Tuning a minibinder against a Helicobacter CheX-like protein

A phenylalanine sits on a loop at one edge of this binding site, just past the end of a helix. Beside it runs a mostly helical surface where leucine and valine mix with charged and polar side chains. The target is a chemotaxis phosphatase CheX-like domain-containing protein from Helicobacter, and the sequence used here may cover just one domain.

The target sequence: MDIFAESFIEIIKGTTSLTPILTQDGIYSGYCSKISTQEEHFYFCFNYEFLLSLSTVMLFDDHPSEEDLVDLSKEIANLVIGHAKVLLAQKGVHIQITTPTSLGQTIPSHSLKGIHFAIQEGKCSMYKEHVC

The starting design, an 82-residue minibinder: GEEEKKQRRKDFKKALEEMEEIRKLLKEKLEKSKDPKERELLKKVIEANKILYDIYKEFFDYGNTAGLETLMFVVRVFEKQL

In silico complex, binder last:
């Protein structure tokens, strides 16, 4: 399991106090966001239930707006890749990361390799592709 | 450029200070609360504020201000808990 996947698990645990369950099935649509390093583009997808759980547990908001859910999808991408940056720096590896952006409802390709998690009824996926 | 990066660091630091001030005010509210349900909620909100503060402080310490706008969103949400 690479350091970005490790970061994803740690962020979910730290923000929700729930242990994510690794799943075989990914999602390609929902609330999607992108954040990049010099070498890779990272694409995240979250279903409504995932972001609602996060909003309820972490932000104490049971009624997040559509804009809040979009913001949360970007925030989680930033937390995951930002924490991975710290973990890499501790090993002497330094990366630059972009501001996270929303991709709307879907990611650009359904053929990308990814890692997938569930928390209760919430589902999320992180995909990556090499920057050419 | 370099001036824009300096301004983002200043804004990020200010947002972190706001998170700390909100946590202080929440602790004061907890000290005055006599409702067990409210006290339980306030303890959870204070803990969540600290967890997020520590994460964003770590980002700041490692020179990552890419999430400034999202941190500002988080600040507004915790302000609502006051």
């Amino acid at each position: 399991m690479d350091i970005f996947a490790e970061s994803f698990i740690e962020i979910i645990k730290g923000t929700t106090s729930l242990t994510p369950i690794l799943t075989q099935d990914g999602i390609y649509s929902g609330y999607c966001s992108k954040i990049s390093t010099q070498e890779e583009h990272f694409y995240f997808c979250f279903n409504y239930e995932f972001l609602l759980s996060l909003s309820t547990v972490m932000l104490f908001d049971d009624h997040p707006s559509e804009e809040d859910l979009v913001d949360l999808s970007k925030e989680i991408a930033n937390l995951v890749i930002g924490h991975a940056k710290v973990l890499l720096a501790q090993k002497g590896v330094h990366i630059q990361i972009t501001t996270p952006t929303s991709l709307g409802q879907t990611i650009p390709s359904h053929s990308l390799k990814g890692i997938h998690f569930a928390i209760q009824e919430g589902k999320c996926s992180m995909y990556k592709e090499h920057v050419c | 450029g370099e001036e824009e990066k300096k301004q983002r660091r200043k804004d990020f630091k200010k947002a972190l200070e706001e998170m700390e001030e909100i946590r202080k005010l929440l602790k004061e509210k907890l000290e005055k609360s006599k409702d067990p349900k409210e006290r339980e909620l306030l303890k959870k909100v204070i803990e969540a504020n600290k967890i997020l503060y520590d994460i964003y402080k770590e980002f700041f310490d490692y020179g990552n201000t890419a999430g400034l706008e999202t941190l500002m969103f988080v600040v507004r949400v915790f302000e609502k808990q006051l």

Nothing here was measured in a lab: all structures and binding effects are computational predictions.

The binder meets the target with its second and third helices. In the starting model, binder residues Val45, Ala48, Phe78 and Gln81 gather around that loop phenylalanine, the target's Phe60. Further along, the binder's Phe59 and Tyr62 rest against the target helix that carries Leu79 and Val86. Each round makes one mutation in the binder and compares it with the reference, meaning the best design so far.

What does Val45→Leu do in the binder's second helix? Predicted affinity falls. Valine sits against the target's Phe60, whereas the leucine variant yields no reliable model of the complex. Leucine is longer and branches further from the backbone, so it may fit this spot less well, but there are no new contacts to check that against.

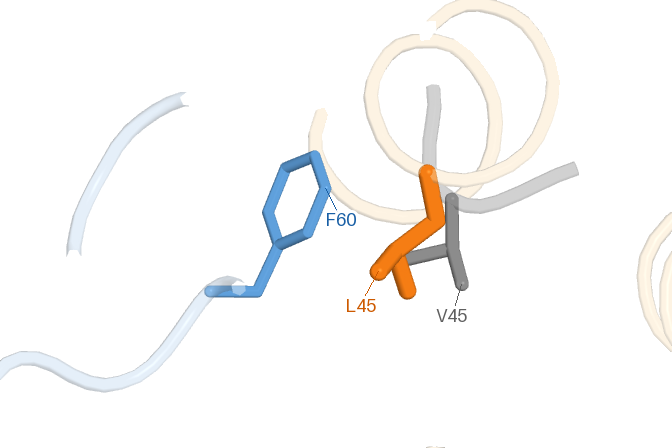
Val45→Leu beside the target's Phe60, with the old side chain in gray, the new one in orange and target residues in blue. In every panel, a dashed line is a polar contact in that particular model; the text counts only contacts that most of the models share.

How about Glu47→Lys, a charge reversal in the same helix? It ranks far higher and becomes the reference. Neither side chain makes a lasting contact with the target, so the direct contacts do not explain the gain. Elsewhere, the binder's Ile51 now meets target Thr15, its Ala66 meets target Thr98, and its Tyr56 gains a hydrogen bond to target Asn78. Binder Glu58 loses its hydrogen bond to target His83. The target is rich in acidic residues, so a more positive binder may suit it, or lysine may help the helix settle differently.

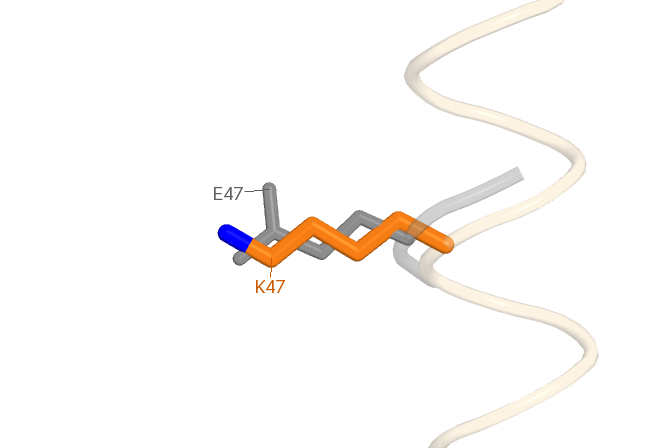
Glu47→Lys, with no target residue near enough to be drawn.

With Lys47 in place, how does Glu69→Ile fare in the third helix? The calculation strongly disfavors it. The glutamate only grazes the target's Thr99, and with isoleucine no dependable binding pose emerges. So slight a contact hardly accounts for the result. One possibility is that a branched, oily side chain is a poor substitute for a soluble, helix-friendly one here.

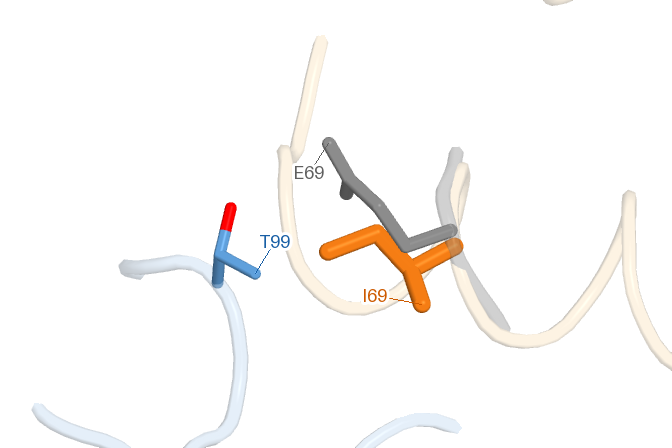
Glu69→Ile near the target's Thr99, with the variant laid onto the earlier design's pose.

What happens with Tyr62→Ala, toward the end of the second helix? Predicted affinity drops steeply. The tyrosine ring lies across the target's Val86 and Ala89, and the alanine variant cannot be placed on the target with confidence. A lone methyl group probably leaves that small hydrophobic patch uncovered.

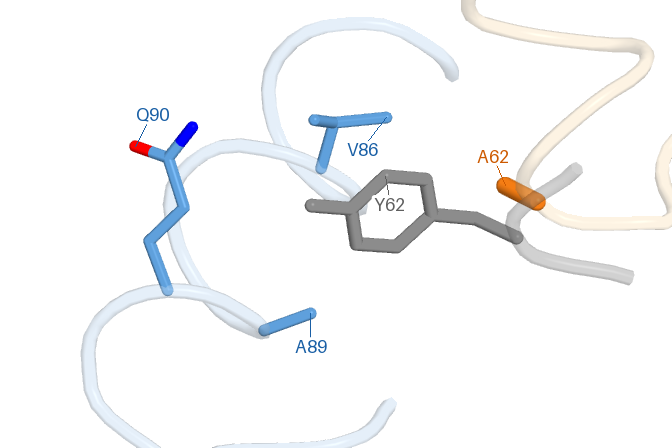
Tyr62→Ala with the target's Val86, Ala89 and Gln90.

And Arg76→Glu, in the third helix? This variant ranks lower. Arginine forms salt bridges with the target's Asp68 and Asp71, while glutamate finds no stable partner. Around the target's Phe60, binder Phe78 gains a contact and binder Lys44 loses one. The likely cost is electrostatic, since the mutation replaces attraction to the aspartates with a charge they repel.

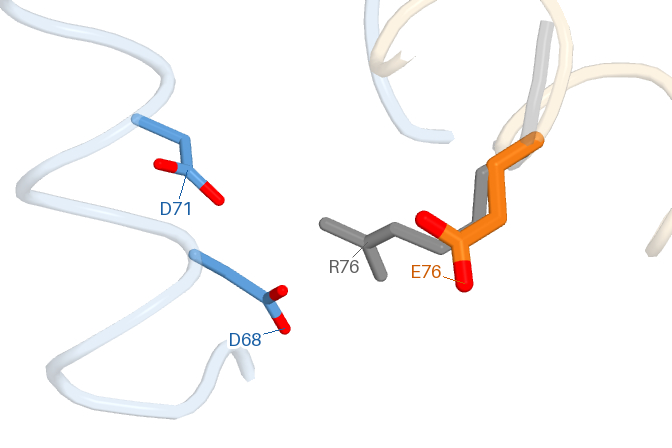
Arg76→Glu with the target's Asp68 and Asp71.

Where does Glu58→Met, in the second helix, leave the design? It ranks far below the reference. Glutamate leans against the target's Val86, which might seem a natural partner for methionine, yet the variant gives no trustworthy pose. Perhaps the position needs a charged tip that is comfortable in water as well as a short stretch of carbon to touch the valine.

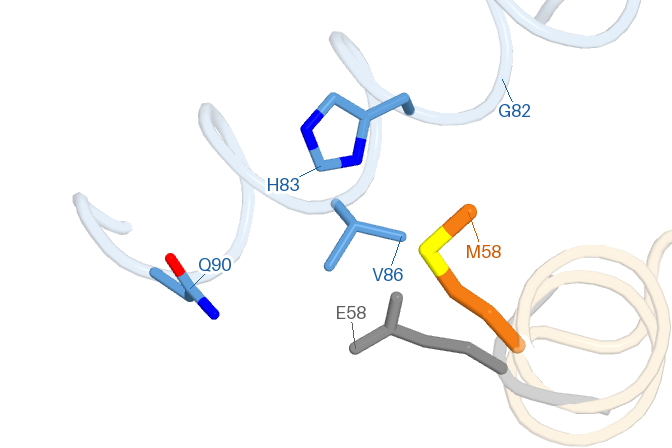
Glu58→Met with the target's Gly82, His83, Val86 and Gln90.

Does Ile55→Leu, which rearranges the same atoms in the second helix, make a difference? It does, and predicted affinity falls. Isoleucine lightly brushes the target's Ile11, Thr15 and Leu79, while leucine settles more firmly against Ile11 alone. The contacts that arrived with Lys47 all disappear: binder Ile51 with target Thr15, binder Tyr56 with target Asn78, and binder Ala66 with target Thr98. A closer local fit seems to come at the expense of the wider interface.

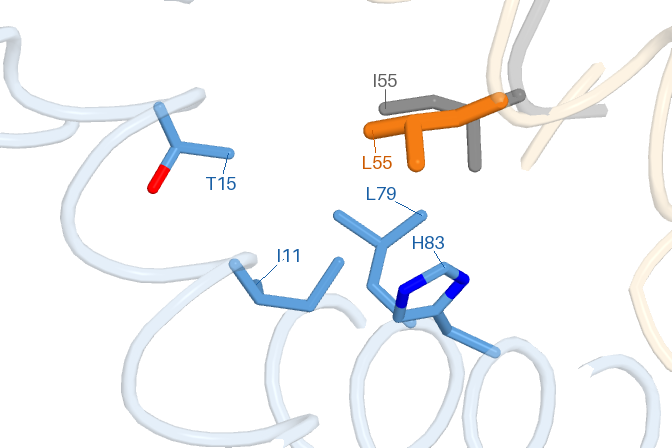
Ile55→Leu among the target's Ile11, Thr15, Leu79 and His83.

What comes of Gln81→Phe, near the end of the third helix? Predicted affinity rises sharply, and this variant takes over as the reference. Glutamine was only skimming the target's Leu59 and Phe60, but the new ring makes solid contact with Phe60. With no other contact changes, the simplest reading is that an aromatic side chain covers the target's ring better than a polar amide does.

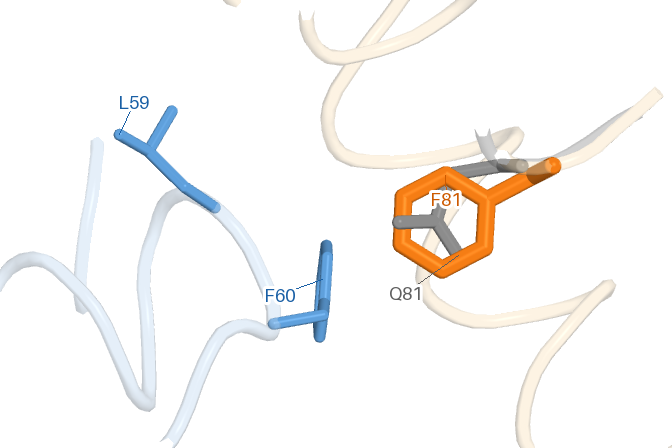
Gln81→Phe beside the target's Leu59 and Phe60.

Now that the binder carries Lys47 and Phe81, what does Lys44→Glu do in the second helix? It is heavily disfavored by the calculation. Both side chains touch the target's Phe60, so the contacts alone offer no explanation. Charge might: aspartates directly follow Phe60 in the target sequence, and an aromatic face generally prefers a nearby cation to an anion. That reading would also agree with the results at binder positions 47 and 76.

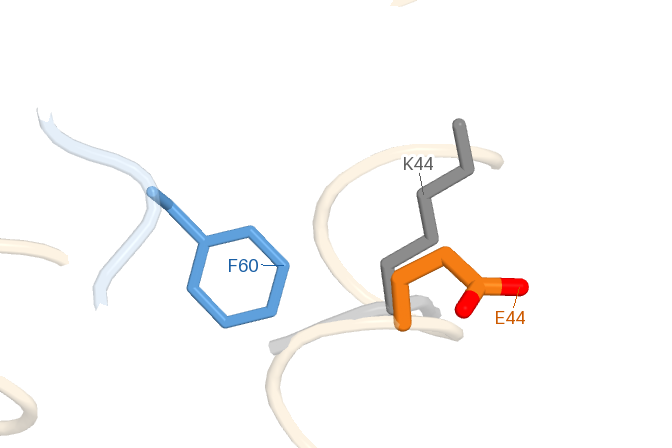
Lys44→Glu next to the target's Phe60.

Returning to binder position 58, how does Glu58→Tyr compare? It ranks much lower. Tyrosine keeps the contact with the target's Val86 and both touches and hydrogen-bonds to target His83. However, binder Lys44 leaves target Phe60, binder Leu52 leaves target Met58, and binder Tyr56 loses its bond to target Asn78. The ring may push the helix out of position. Since methionine also fares badly, the loss of glutamate's charge or compact shape could be the common cause.

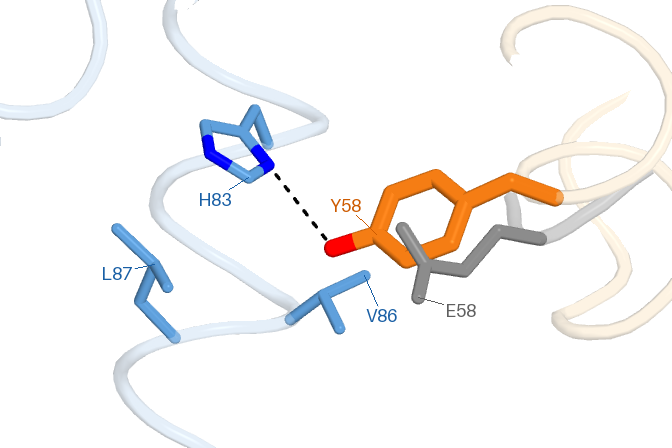
Glu58→Tyr with the target's His83, Val86 and Leu87.

What is the effect of Phe73→Asn, in the middle of the third helix? Predicted affinity falls a long way. Phenylalanine rests against the target's Leu59, Asp71 and Glu75, and asparagine holds on to none of them. Binder Glu58 regains its hydrogen bond to target His83, but binder residues Lys44, Tyr56 and Ala66 lose their links to target Phe60, Asn78 and Thr98, respectively. The ring appears to help seat the whole binder, which a small polar group cannot do.

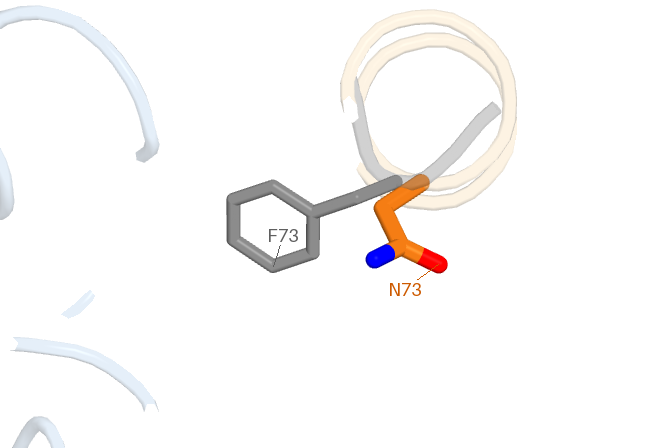
Phe73→Asn, with the old binder laid onto the new pose and no target residue close enough to draw.

How does the calculation treat Phe59→Tyr in the second helix? It disfavors the mutation strongly. Both rings contact the target's Leu79, Gly82, His83 and Val86, where the glycine's lack of a side chain leaves room for a flat group. Tyrosine adds hydrogen bonds to the target backbone at Leu79 and His83, while binder Tyr56 loses its bond to target Asn78. Backbone groups in a helix are usually already paired, so the new bonds may not repay the cost of taking a hydroxyl out of water.

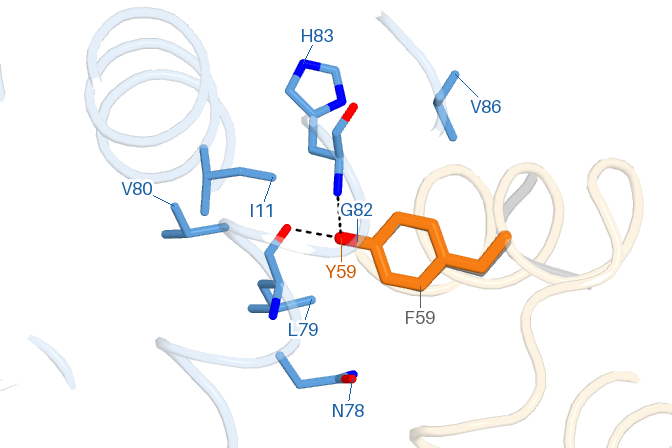
Phe59→Tyr among the target's Ile11, Asn78, Leu79, Val80, Gly82, His83 and Val86.

What about the same substitution in the third helix, Phe73→Tyr? This too ranks far lower. Despite keeping the ring, tyrosine has no consistent contact with the target, giving up Leu59, Asp71 and Glu75. Binder Glu58 bonds to target His83 and binder Phe59 reaches target Asn78, but binder residues Lys44, Tyr56 and Asn64 lose their links to target Phe60, Asn78 and Lys85, respectively. The site may have no room for the hydroxyl, or no tolerance for its polarity.

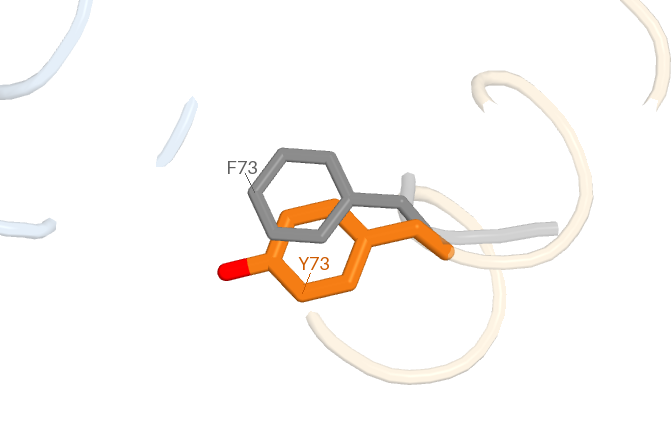
Phe73→Tyr, with the old binder laid onto the new pose and no target residue within drawing range.

And a smaller ring at that position, Phe73→His? Again predicted affinity plunges. Histidine keeps none of phenylalanine's contacts. As with asparagine and tyrosine, binder Glu58 regains target His83 while binder Lys44 and Tyr56 lose their links to target Phe60 and Asn78. This time binder Ile51 also leaves target Thr15. The recurring pattern suggests a similar shift of the binder, and being aromatic does not seem enough to prevent it.

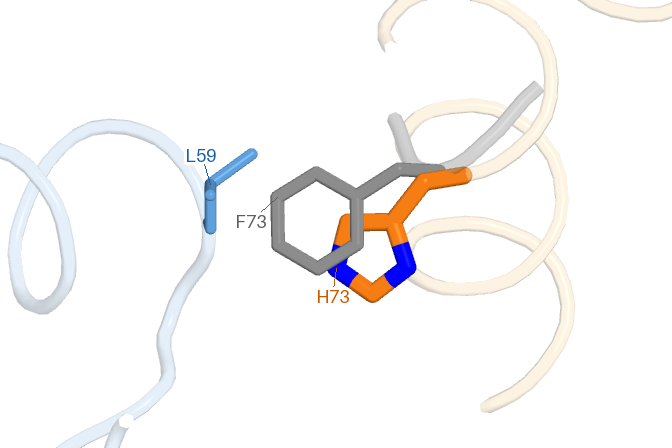
Phe73→His near the target's Leu59, with the old binder laid onto the new pose.

What follows from Thr70→Gln, early in the third helix? The calculation favors it, making it the new reference. Threonine touches the target's Lys74, Glu75 and Asn78 and hydrogen-bonds to the latter two. Glutamine gives up those bonds and Lys74, stays against Glu75 and Asn78, and reaches the target's Pro100. Binder Leu52 also parts from target Met58, and binder Tyr56 stops pressing against target Glu75. Longer reach and glutamine's greater liking for helices may outweigh these losses, though the contacts do not settle the matter.

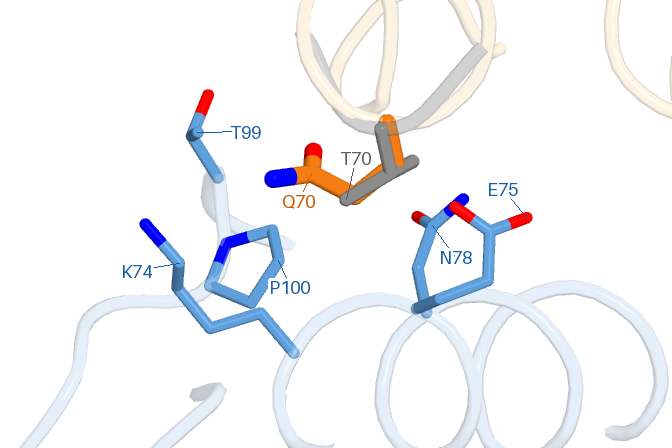
Thr70→Gln with the target's Lys74, Glu75, Asn78, Thr99 and Pro100.

With Gln70 on board, how does the nonpolar swap Phe73→Val turn out? It ranks far beneath the reference. Phenylalanine here contacts the target's Leu59 and Asp71, and valine makes no sustained contact. Binder Leu41 and Lys44 also come away from target Phe60, and binder Leu52 from target Leu79. Taken together, the variants at this position suggest that it needs the size, flatness and nonpolar character of phenylalanine all at once.

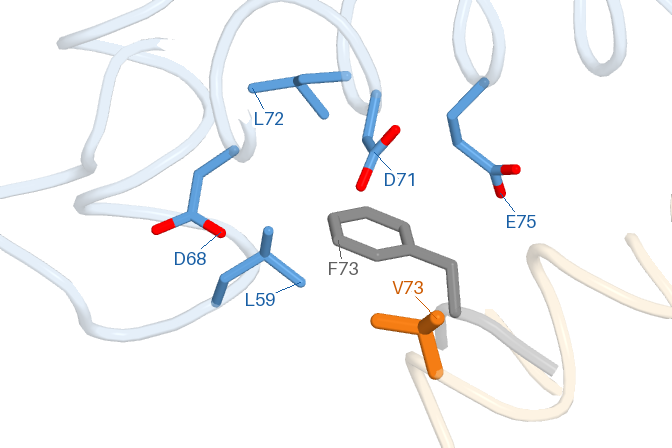
Phe73→Val with the target's Leu59, Asp68, Asp71, Leu72 and Glu75.

The best design overall carries Glu47→Lys, Gln81→Phe and Thr70→Gln. It ranks far above the start, and its interface is predicted with confidence.

The final sequence: GEEEKKQRRKDFKKALEEMEEIRKLLKEKLEKSKDPKERELLKKVIKANKILYDIYKEFFDYGNTAGLEQLMFVVRVFEKFL

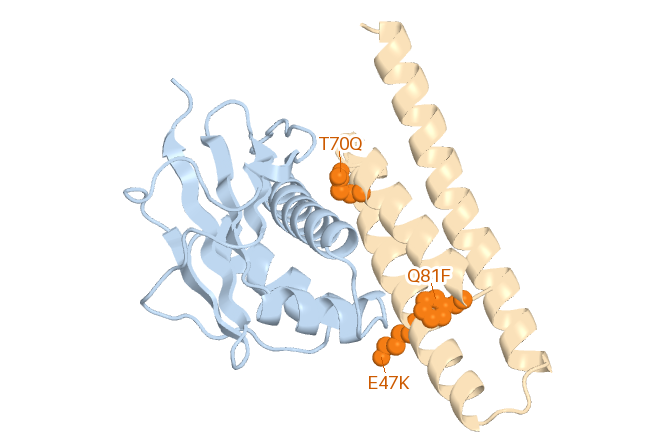
The final complex, with the target in pale blue, the binder in pale orange and the side chains that differ from the start as orange spheres.

So what does this target want from a binder? The predictions favor enclosing its Phe60 with binder Leu41, Lys44, Val45, Ala48 and an aromatic ring at position 81. They favor phenylalanine at binder position 73, against target Leu59, and at position 59, over target Gly82, with the large ring of binder Tyr62 covering target Val86 and Ala89. In between, binder Tyr56 hydrogen-bonds to target Glu75 and Asn78, and glutamine at binder position 70 extends the interface to target Pro100. Positive side chains are preferred to glutamate at binder positions 44, 47 and 76, the last facing target Asp68 and Asp71.

The calculations argue against adding hydroxyls to the binder's Phe59 or Phe73, shrinking its Tyr62 or Phe73, putting leucine in place of its Val45 or Ile55, and trading its Glu58 or Glu69 for more hydrophobic residues. Extra hydrogen bonds alone are a poor guide on this surface, where the predictions tend to favor well-fitted rings and a suitable charge.